The target is a bacterial DUF3892 domain-containing protein.

Target sequence: MTEIEITGIRKDNGNHENPFEAISHYRWVQHGTDNGGISPRLKVVGWLDDGVKAYVERVRPRAYCYVNTSRNGTRFLQTEADATEQNNLLKLPEV

Starting nanobody, numbered sequentially like the target: QVKLEESGGGSVQTGGSLRLTCAASGRTYSIDAMGWFRQAPGKEREFVSGINFDRDSTGYADSVKGRFTISRDNAKNTVDLQMNSLKPEDTAIYYCAAGHLFEDVSDESTYKYWGQGTQVTVSS

Structure prediction before any mutation:
Amino acid sequence: MTEIEITGIRKDNGNHENPFEAISHYRWVQHGTDNGGISPRLKVVGWLDDGVKAYVERVRPRAYCYVNTSRNGTRFLQTEADATEQNNLLKLPEV
Amino acid sequence: QVKLEESGGGSVQTGGSLRLTCAASGRTYSIDAMGWFRQAPGKEREFVSGINFDRDSTGYADSVKGRFTISRDNAKNTVDLQMNSLKPEDTAIYYCAAGHLFEDVSDESTYKYWGQGTQVTVSS
């Protein structure tokens, strides 16, 4: 099972009602390898559609991502809700 | 789900040329790379050539370097393999493959989607 860690975000300079829509790229590292990169949002969404698991682990335990859709039809990654919000994608370093 | 369809196979004499095309359809936006593999009777499937879309890089097996060229048409979701100076040793079923999360386009284990294959026969 292929897993990646999302370690950073790149934002566009657009005016977005939903702040997750502002993320144009995700920085990622493939679990257990030296493979990584910065990839466009829709490409990473497509990986999750194909069964890749993605997580954020700014703090333990990690929070897994799912694909969500804004009311504008934009698809994006979001971490599962938890009370601390520490593994929210929006808190990742900008790259 | 991604579907791959090969075309352009056939028979040619030694020294001839063929051009293979692979067309991808479905959720193609998830694909990082496409490649060609081949399998001759009684042999294991081997890497021929691959192209990584994100790194703009290509790879070739040593046996085809200088004779084969892989290229991509961004607008058409197609990858072509131009095969020149063909030899009888190039006779095989050629498979198009695609996948994501590549360190190395020659790593067969990373390719998730495979075409049905197209026969290339090079006669002396």
């Amino acid at each position: 099972m292929t897993e990646i860690e999302i370690t950073g975000i790149r934002k566009d300079n657009g005016n977005h009602e939903n702040p997750f829509e502002a993320i144009s790229h995700y920085r990622w590292v493939q679990h257990g390898t030296d493979n990584g990169g910065i990839s466009p949002r829709l490409k990473v969404v497509g990986w999750l559609d194909d069964g890749v698991k993605a997580y954020v682990e700014r703090v333990r335990p990690r929070a897994y991502c799912y694909v969500n859709t804004s009311r504008n039809g934009t698809r994006f990654l979001q971490t599962e809700a938890d009370a601390t919000e520490q593994n929210n994608l929006l808190k990742l370093p900008e790259v | 789900q991604v579907k791959l369809e090969e075309s352009g196979g056939g028979s040619v004499q030694t020294g001839g040329s063929l051009r293979l095309t692979c067309a991808a359809s479905g959720r193609t936006y998830s694909i990082d790379a496409m490649g060609w593999f081949r399998q001759a009777p009684g042999k294991e499937r081997e890497f021929v050539s691959g192209i990584n879309f994100d790194r703009d890089s290509t790879g070739y097996a040593d046996s085809v370097k200088g004779r084969f060229t892989i290229s991509r048409d961004n607008a058409k979701n197609t990858v072509d393999l131009q095969m020149n100076s063909l030899k009888p040793e190039d006779t095989a079923i050629y498979y198009c493959a695609a996948g994501h999360l590549f360190e190395d386009v020659s790593d067969e284990s990373t390719y998730k989607y495979w075409g049905q294959g197209t026969q290339v026969t090079v006669s002396s």

Every structure and binding effect described here is computed, not measured.

## Step 1: R27A

Problem: In CDR1, binder R27 forms a salt bridge with target D49. Does the R27A variant lose predicted affinity?

Solution: No, predicted affinity is about the same. Alanine makes no steady contact, so the bridge seems dispensable. The starting design remains the current lead.

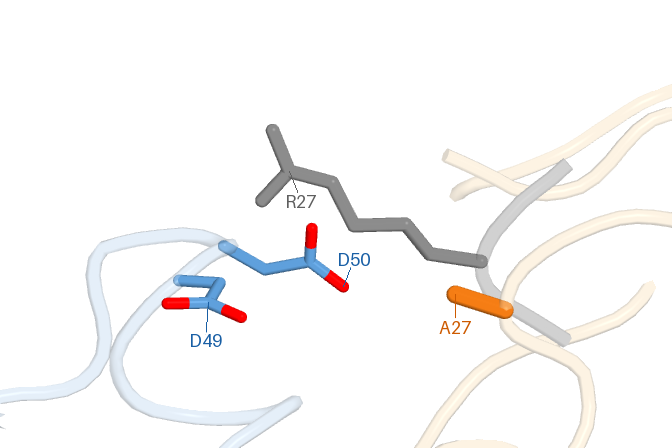
R27A near target D49 and D50, with the old side chain gray, the new one orange and target residues blue. Dashes in these pictures mark polar contacts in a single prediction; the discussion ignores those that don't recur across predictions.

## Step 2: S30E and H100L

Problem: Binder S30 in CDR1 touches target G46 and hydrogen-bonds to D50 and, through backbone, W47. Binder H100 in CDR3 rests against W47. Would S30E with H100L be an upgrade?

Solution: No, a large predicted downgrade, with no reliable pose. Glutamate may be repelled by target D50, though either replacement could be responsible. Both are dropped.

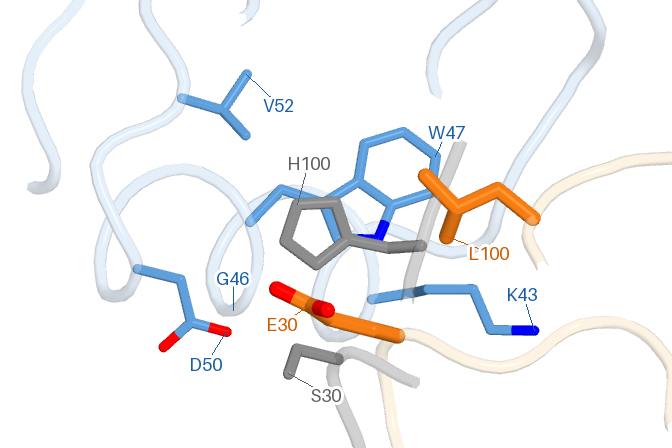
S30E and H100L with target G46, W47 and D50.

## Step 3: D32G and Y113H

Problem: Binder D32 in CDR1 salt-bridges to target K43 and touches W47, while binder Y113 in CDR3 hydrogen-bonds to target D50. If we make D32G and Y113H, do we lose predicted affinity?

Solution: Yes, predicted affinity falls, and the pose becomes uncertain. Glycine may loosen CDR1, but the two effects cannot be separated. The lead stands.

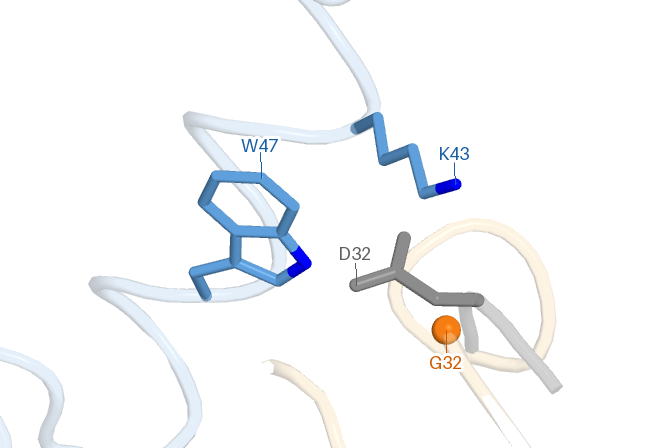
D32G beside target K43 and W47.

## Step 4: D32T

Problem: D32T alone alters that same binder contact with target K43 and W47. Is the variant predicted to bind less well than the current lead?

Solution: No, comparable binding is predicted. Threonine only grazes both residues, suggesting that this salt bridge is also optional. We keep D32.

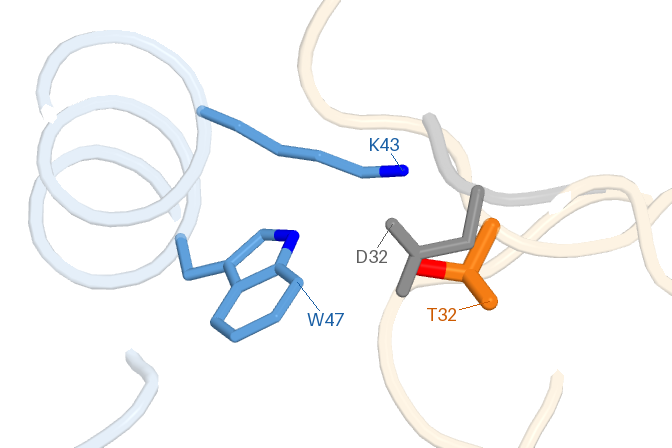
D32T beside target K43 and W47.

## Step 5: D104P

Problem: Binder D104 in CDR3 has no steady target contact. Does the D104P variant lose predicted affinity?

Solution: No, it gains predicted affinity and becomes the current lead. Proline makes no steady contact either, but the interface shifts. Binder F102 gains contact with target T2, and binder Y29 a backbone hydrogen bond to target K43. Binder L101 leaves target I4 and V52, binder D54 loses its bridge to K43, and binder R27 nears the like-charged target R75. Proline restricts the backbone, so it may favor a better-fitting loop shape.

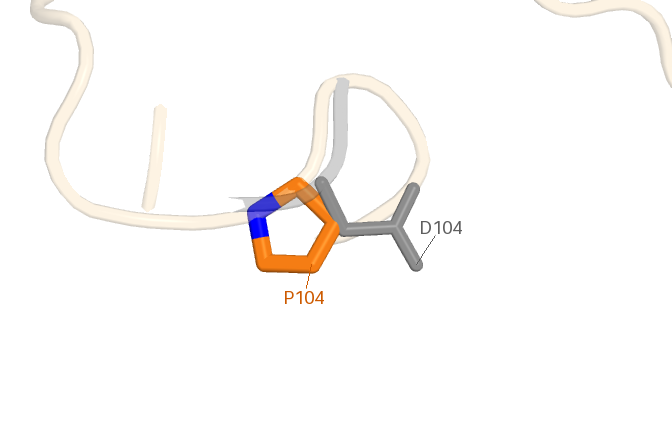
D104P, with the old binder laid onto the new pose and no target residue close enough to draw.

## Step 6: D32P

Problem: Binder D32 now hydrogen-bonds to target W47 as well as touching it and pairing with K43. Suppose someone swaps in D32P. Is that an upgrade?

Solution: No, a steep predicted downgrade, without a trustworthy pose. Since threonine was tolerated earlier, proline's constrained backbone is a likelier cause than the lost charge. D32 stays.

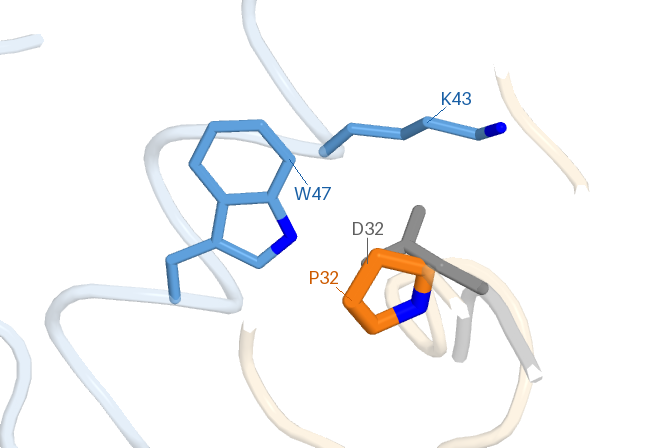
D32P beside target K43 and W47.

## Step 7: Y29F and D32G

Problem: Binder Y29 in CDR1 lies against target L42 and G46, with a backbone hydrogen bond to K43. Binder D32 engages K43 and W47. If we make Y29F and D32G, do we lose predicted affinity?

Solution: Yes, predicted affinity falls sharply, and no dependable pose emerges. Both variants containing G32 have fared poorly, casting suspicion on glycine without clearing F29. Neither is kept.

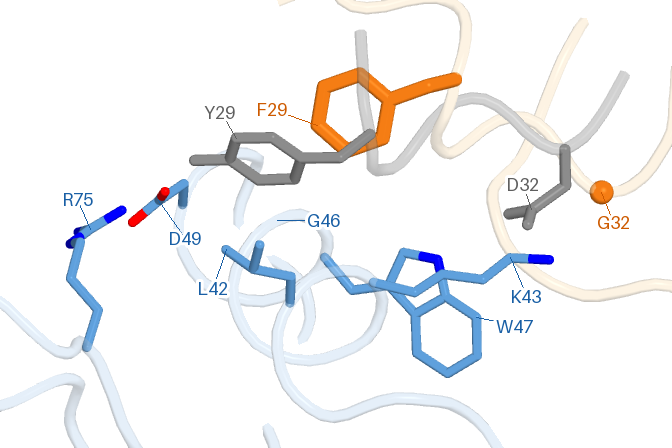
Y29F and D32G with target L42, K43, G46 and W47.

## Step 8: S30V and F102Y

Problem: Binder S30 meets target G46 and W47. Binder F102 in CDR3 nestles among target T2, I4, W28, Q30, W47 and V52. Is weaker binding predicted for S30V with F102Y?

Solution: Yes, much weaker binding is predicted, with an unresolved pose. A hydroxyl may suit that largely hydrophobic pocket poorly, or branched valine may crowd the target helix. The lead holds.

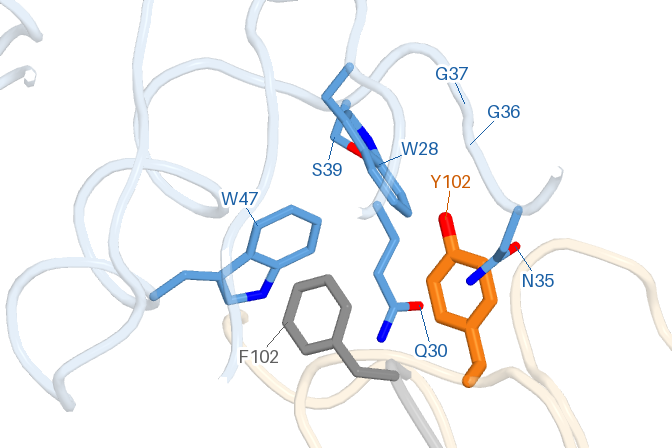
F102Y with target W28, Q30 and W47.

## Step 9: R27L, Y29F and S30I

Problem: Binder R27 sits near target R75, while binder Y29 and S30 line the target helix from L42 to W47. Does the R27L, Y29F and S30I variant lose predicted affinity?

Solution: Yes, much predicted affinity is lost, and the binder cannot be placed reliably. Removing polar groups across CDR1 may suit this partly charged surface badly. All three are discarded.

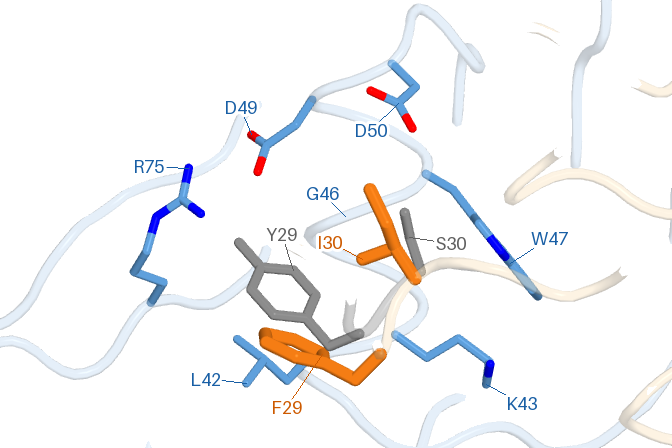
Y29F and S30I, laid onto the earlier design's pose, near target L42, K43, G46 and W47.

## Step 10: F102I and E103Q

Problem: Binder F102 fills the pocket around target W28 and W47, and neighboring E103 brushes target Q30. Would F102I with E103Q be an upgrade?

Solution: No, a large predicted downgrade. I102 loses the pocket contacts and only skims target N35, which Q103 also touches. Binder L101 regains target I4, and salt bridges form elsewhere, apparently without compensating. Losing the aromatic ring is the likely cost, though it is not isolated. Neither replacement stays.

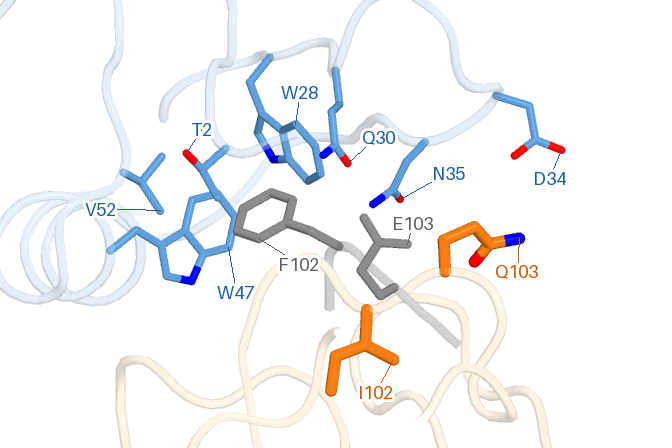
F102I and E103Q with target W28, Q30, N35 and W47.

## Step 11: S30H and K112N

Problem: Binder S30 contacts target G46 and W47. Binder K112 in CDR3 touches target D50 and hydrogen-bonds to its backbone. If we make S30H and K112N, do we lose predicted affinity?

Solution: No, we gain predicted affinity, and this becomes the current lead. H30 lies against target K43 and G46 and hydrogen-bonds to D50, which N112 only grazes. Histidine offers both a flat surface and a polar group, which may explain the gain, but the credit belongs to the pair.

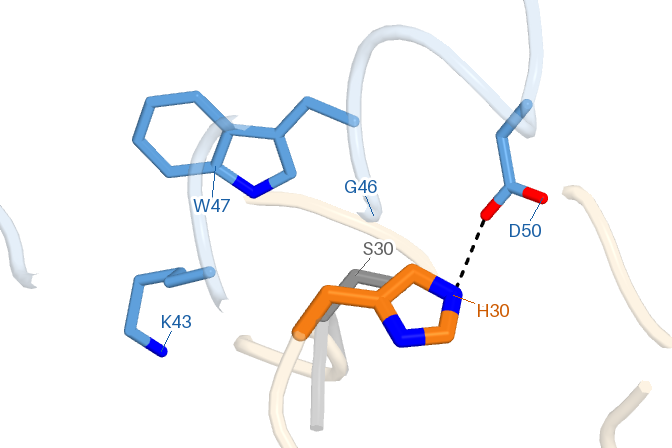
S30H with target K43, G46, W47 and D50.

## Step 12: T110L

Problem: Binder T110 in CDR3 makes no steady target contact. Is the T110L variant predicted to bind less well than the current lead?

Solution: Yes, weaker binding is predicted. Leucine just reaches target T2 and Q30. The backbone hydrogen bond to Q30 passes from binder F102 to E103, and binder Y29 and D32 lose hydrogen bonds to target K43 and W47, respectively. The marginal contact may not repay that rearrangement, and T110 stays.

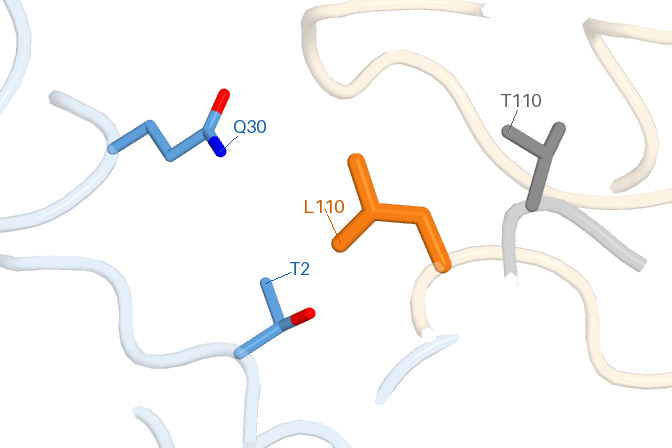
T110L near target T2 and Q30.

## Step 13: L101A, T110L and Y113H

Problem: Binder L101 in CDR3 touches target W28 and W47, with a backbone hydrogen bond to N35. Binder T110 has no steady partner, and Y113 touches and hydrogen-bonds to target D50. Does combining L101A, T110L and Y113H lose predicted affinity?

Solution: No, it gains predicted affinity, and all three enter the current lead. A101 preserves leucine's contacts, L110 settles against target T2, and H113 keeps the D50 hydrogen bond. Binder H30 also gains contact with target W47. T110L hurt alone, so context matters: perhaps the smaller A101 lets the loop accommodate it.

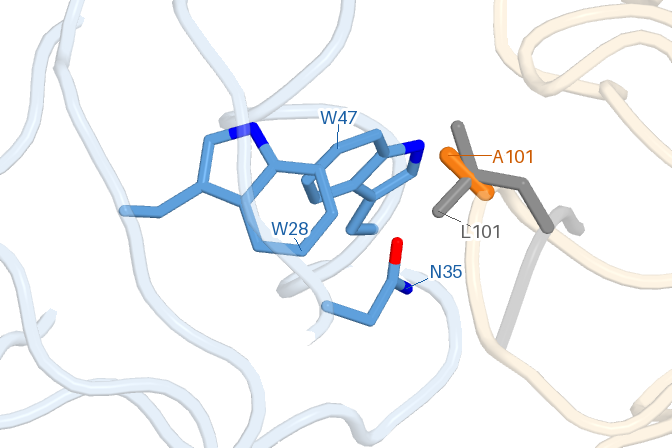
L101A with target W28, N35 and W47.

## Step 14: R55W, H100D and N112L

Problem: Binder R55 in CDR2 hydrogen-bonds to target N35 and the G36 backbone. Binder H100 touches target W47, and both H100 and N112 now hydrogen-bond to target D50. Would R55W, H100D and N112L be an upgrade?

Solution: No, a major predicted downgrade, with no credible pose. The replacements probably disrupt these hydrogen bonds while putting an acid beside D50. None is retained.

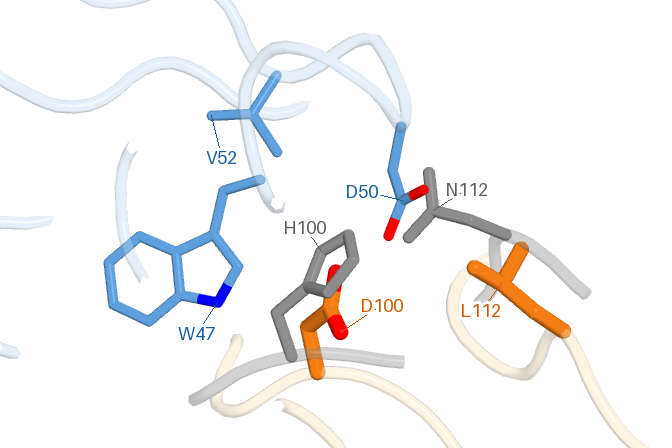
H100D and N112L near target W47, D50 and V52.

## Step 15: F102S

Problem: Binder F102 still contacts target T2, I4, W28, Q30, W47 and V52. If we make F102S, do we lose predicted affinity?

Solution: Yes, predicted affinity drops steeply, and the pose is uncertain. Small, polar serine presumably leaves the pocket empty. This isolated replacement is the clearest evidence for F102, which stays.

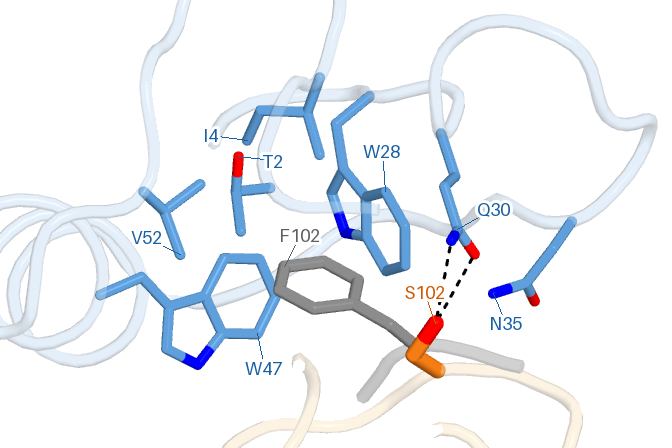
F102S with target I4, W28, W47 and V52.

## Step 16: H30R

Problem: Binder H30 lies along target K43, G46 and W47, hydrogen-bonding to D50 and, through backbone, W47. Is weaker binding predicted for H30R?

Solution: Yes, weaker binding is predicted, so H30 stays. Arginine forms salt bridges with target D49 and D50 but gives up packing against K43 and W47, and binder D32 loses its hydrogen bond to W47. Close fit seems to matter more here than added charge.

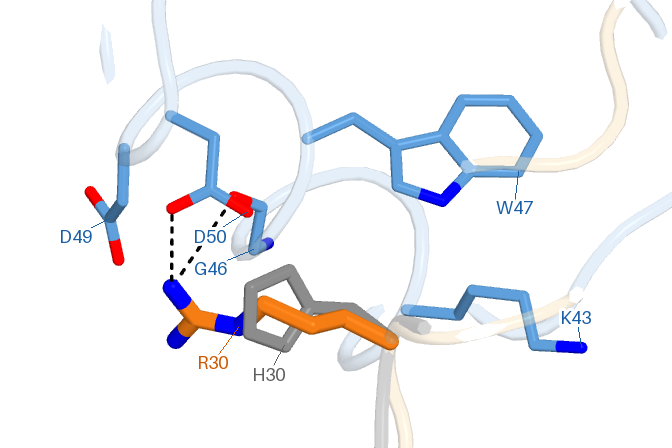
H30R with target K43, W47, D49 and D50.

## What the target wants

The best design comes from step 13 and carries S30H, L101A, D104P, T110L, K112N and Y113H. It has a confidently modelled interface and is predicted to bind far better than the start.

Final sequence: QVKLEESGGGSVQTGGSLRLTCAASGRTYHIDAMGWFRQAPGKEREFVSGINFDRDSTGYADSVKGRFTISRDNAKNTVDLQMNSLKPEDTAIYYCAAGHAFEPVSDESLYNHWGQGTQVTVSS

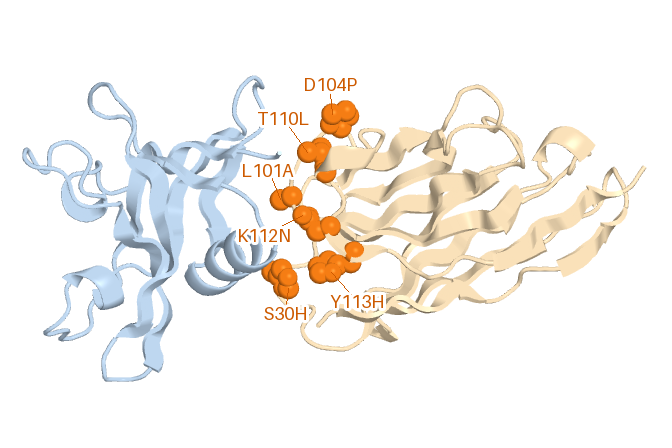
The final complex, with the target pale blue, the binder pale orange and side chains that differ from the start as orange spheres.

The predictions favor phenylalanine at binder position 102, filling the pocket around target W28 and W47. Alanine suffices at 101, and proline at 104 seems to help by shaping CDR3. Leucine at 110 is favored only alongside A101 and H113.

Along the target helix, the favored binder keeps Y29, histidine at 30 and aspartate at 32, where threonine was also tolerated. Target D50 appears to want hydrogen-bond partners, supplied by binder H30, H100, N112 and H113, while binder R55 serves target N35 and G36.

The predictions argue against serine at binder position 102, proline at 32 and arginine at 30. Other replacements at 102, glycine at 32, acids near target D50 and a more hydrophobic CDR1 also look unfavorable, though they were tried only in combinations. Overall, close packing and hydrogen bonds appear more valuable against this target than extra salt bridges.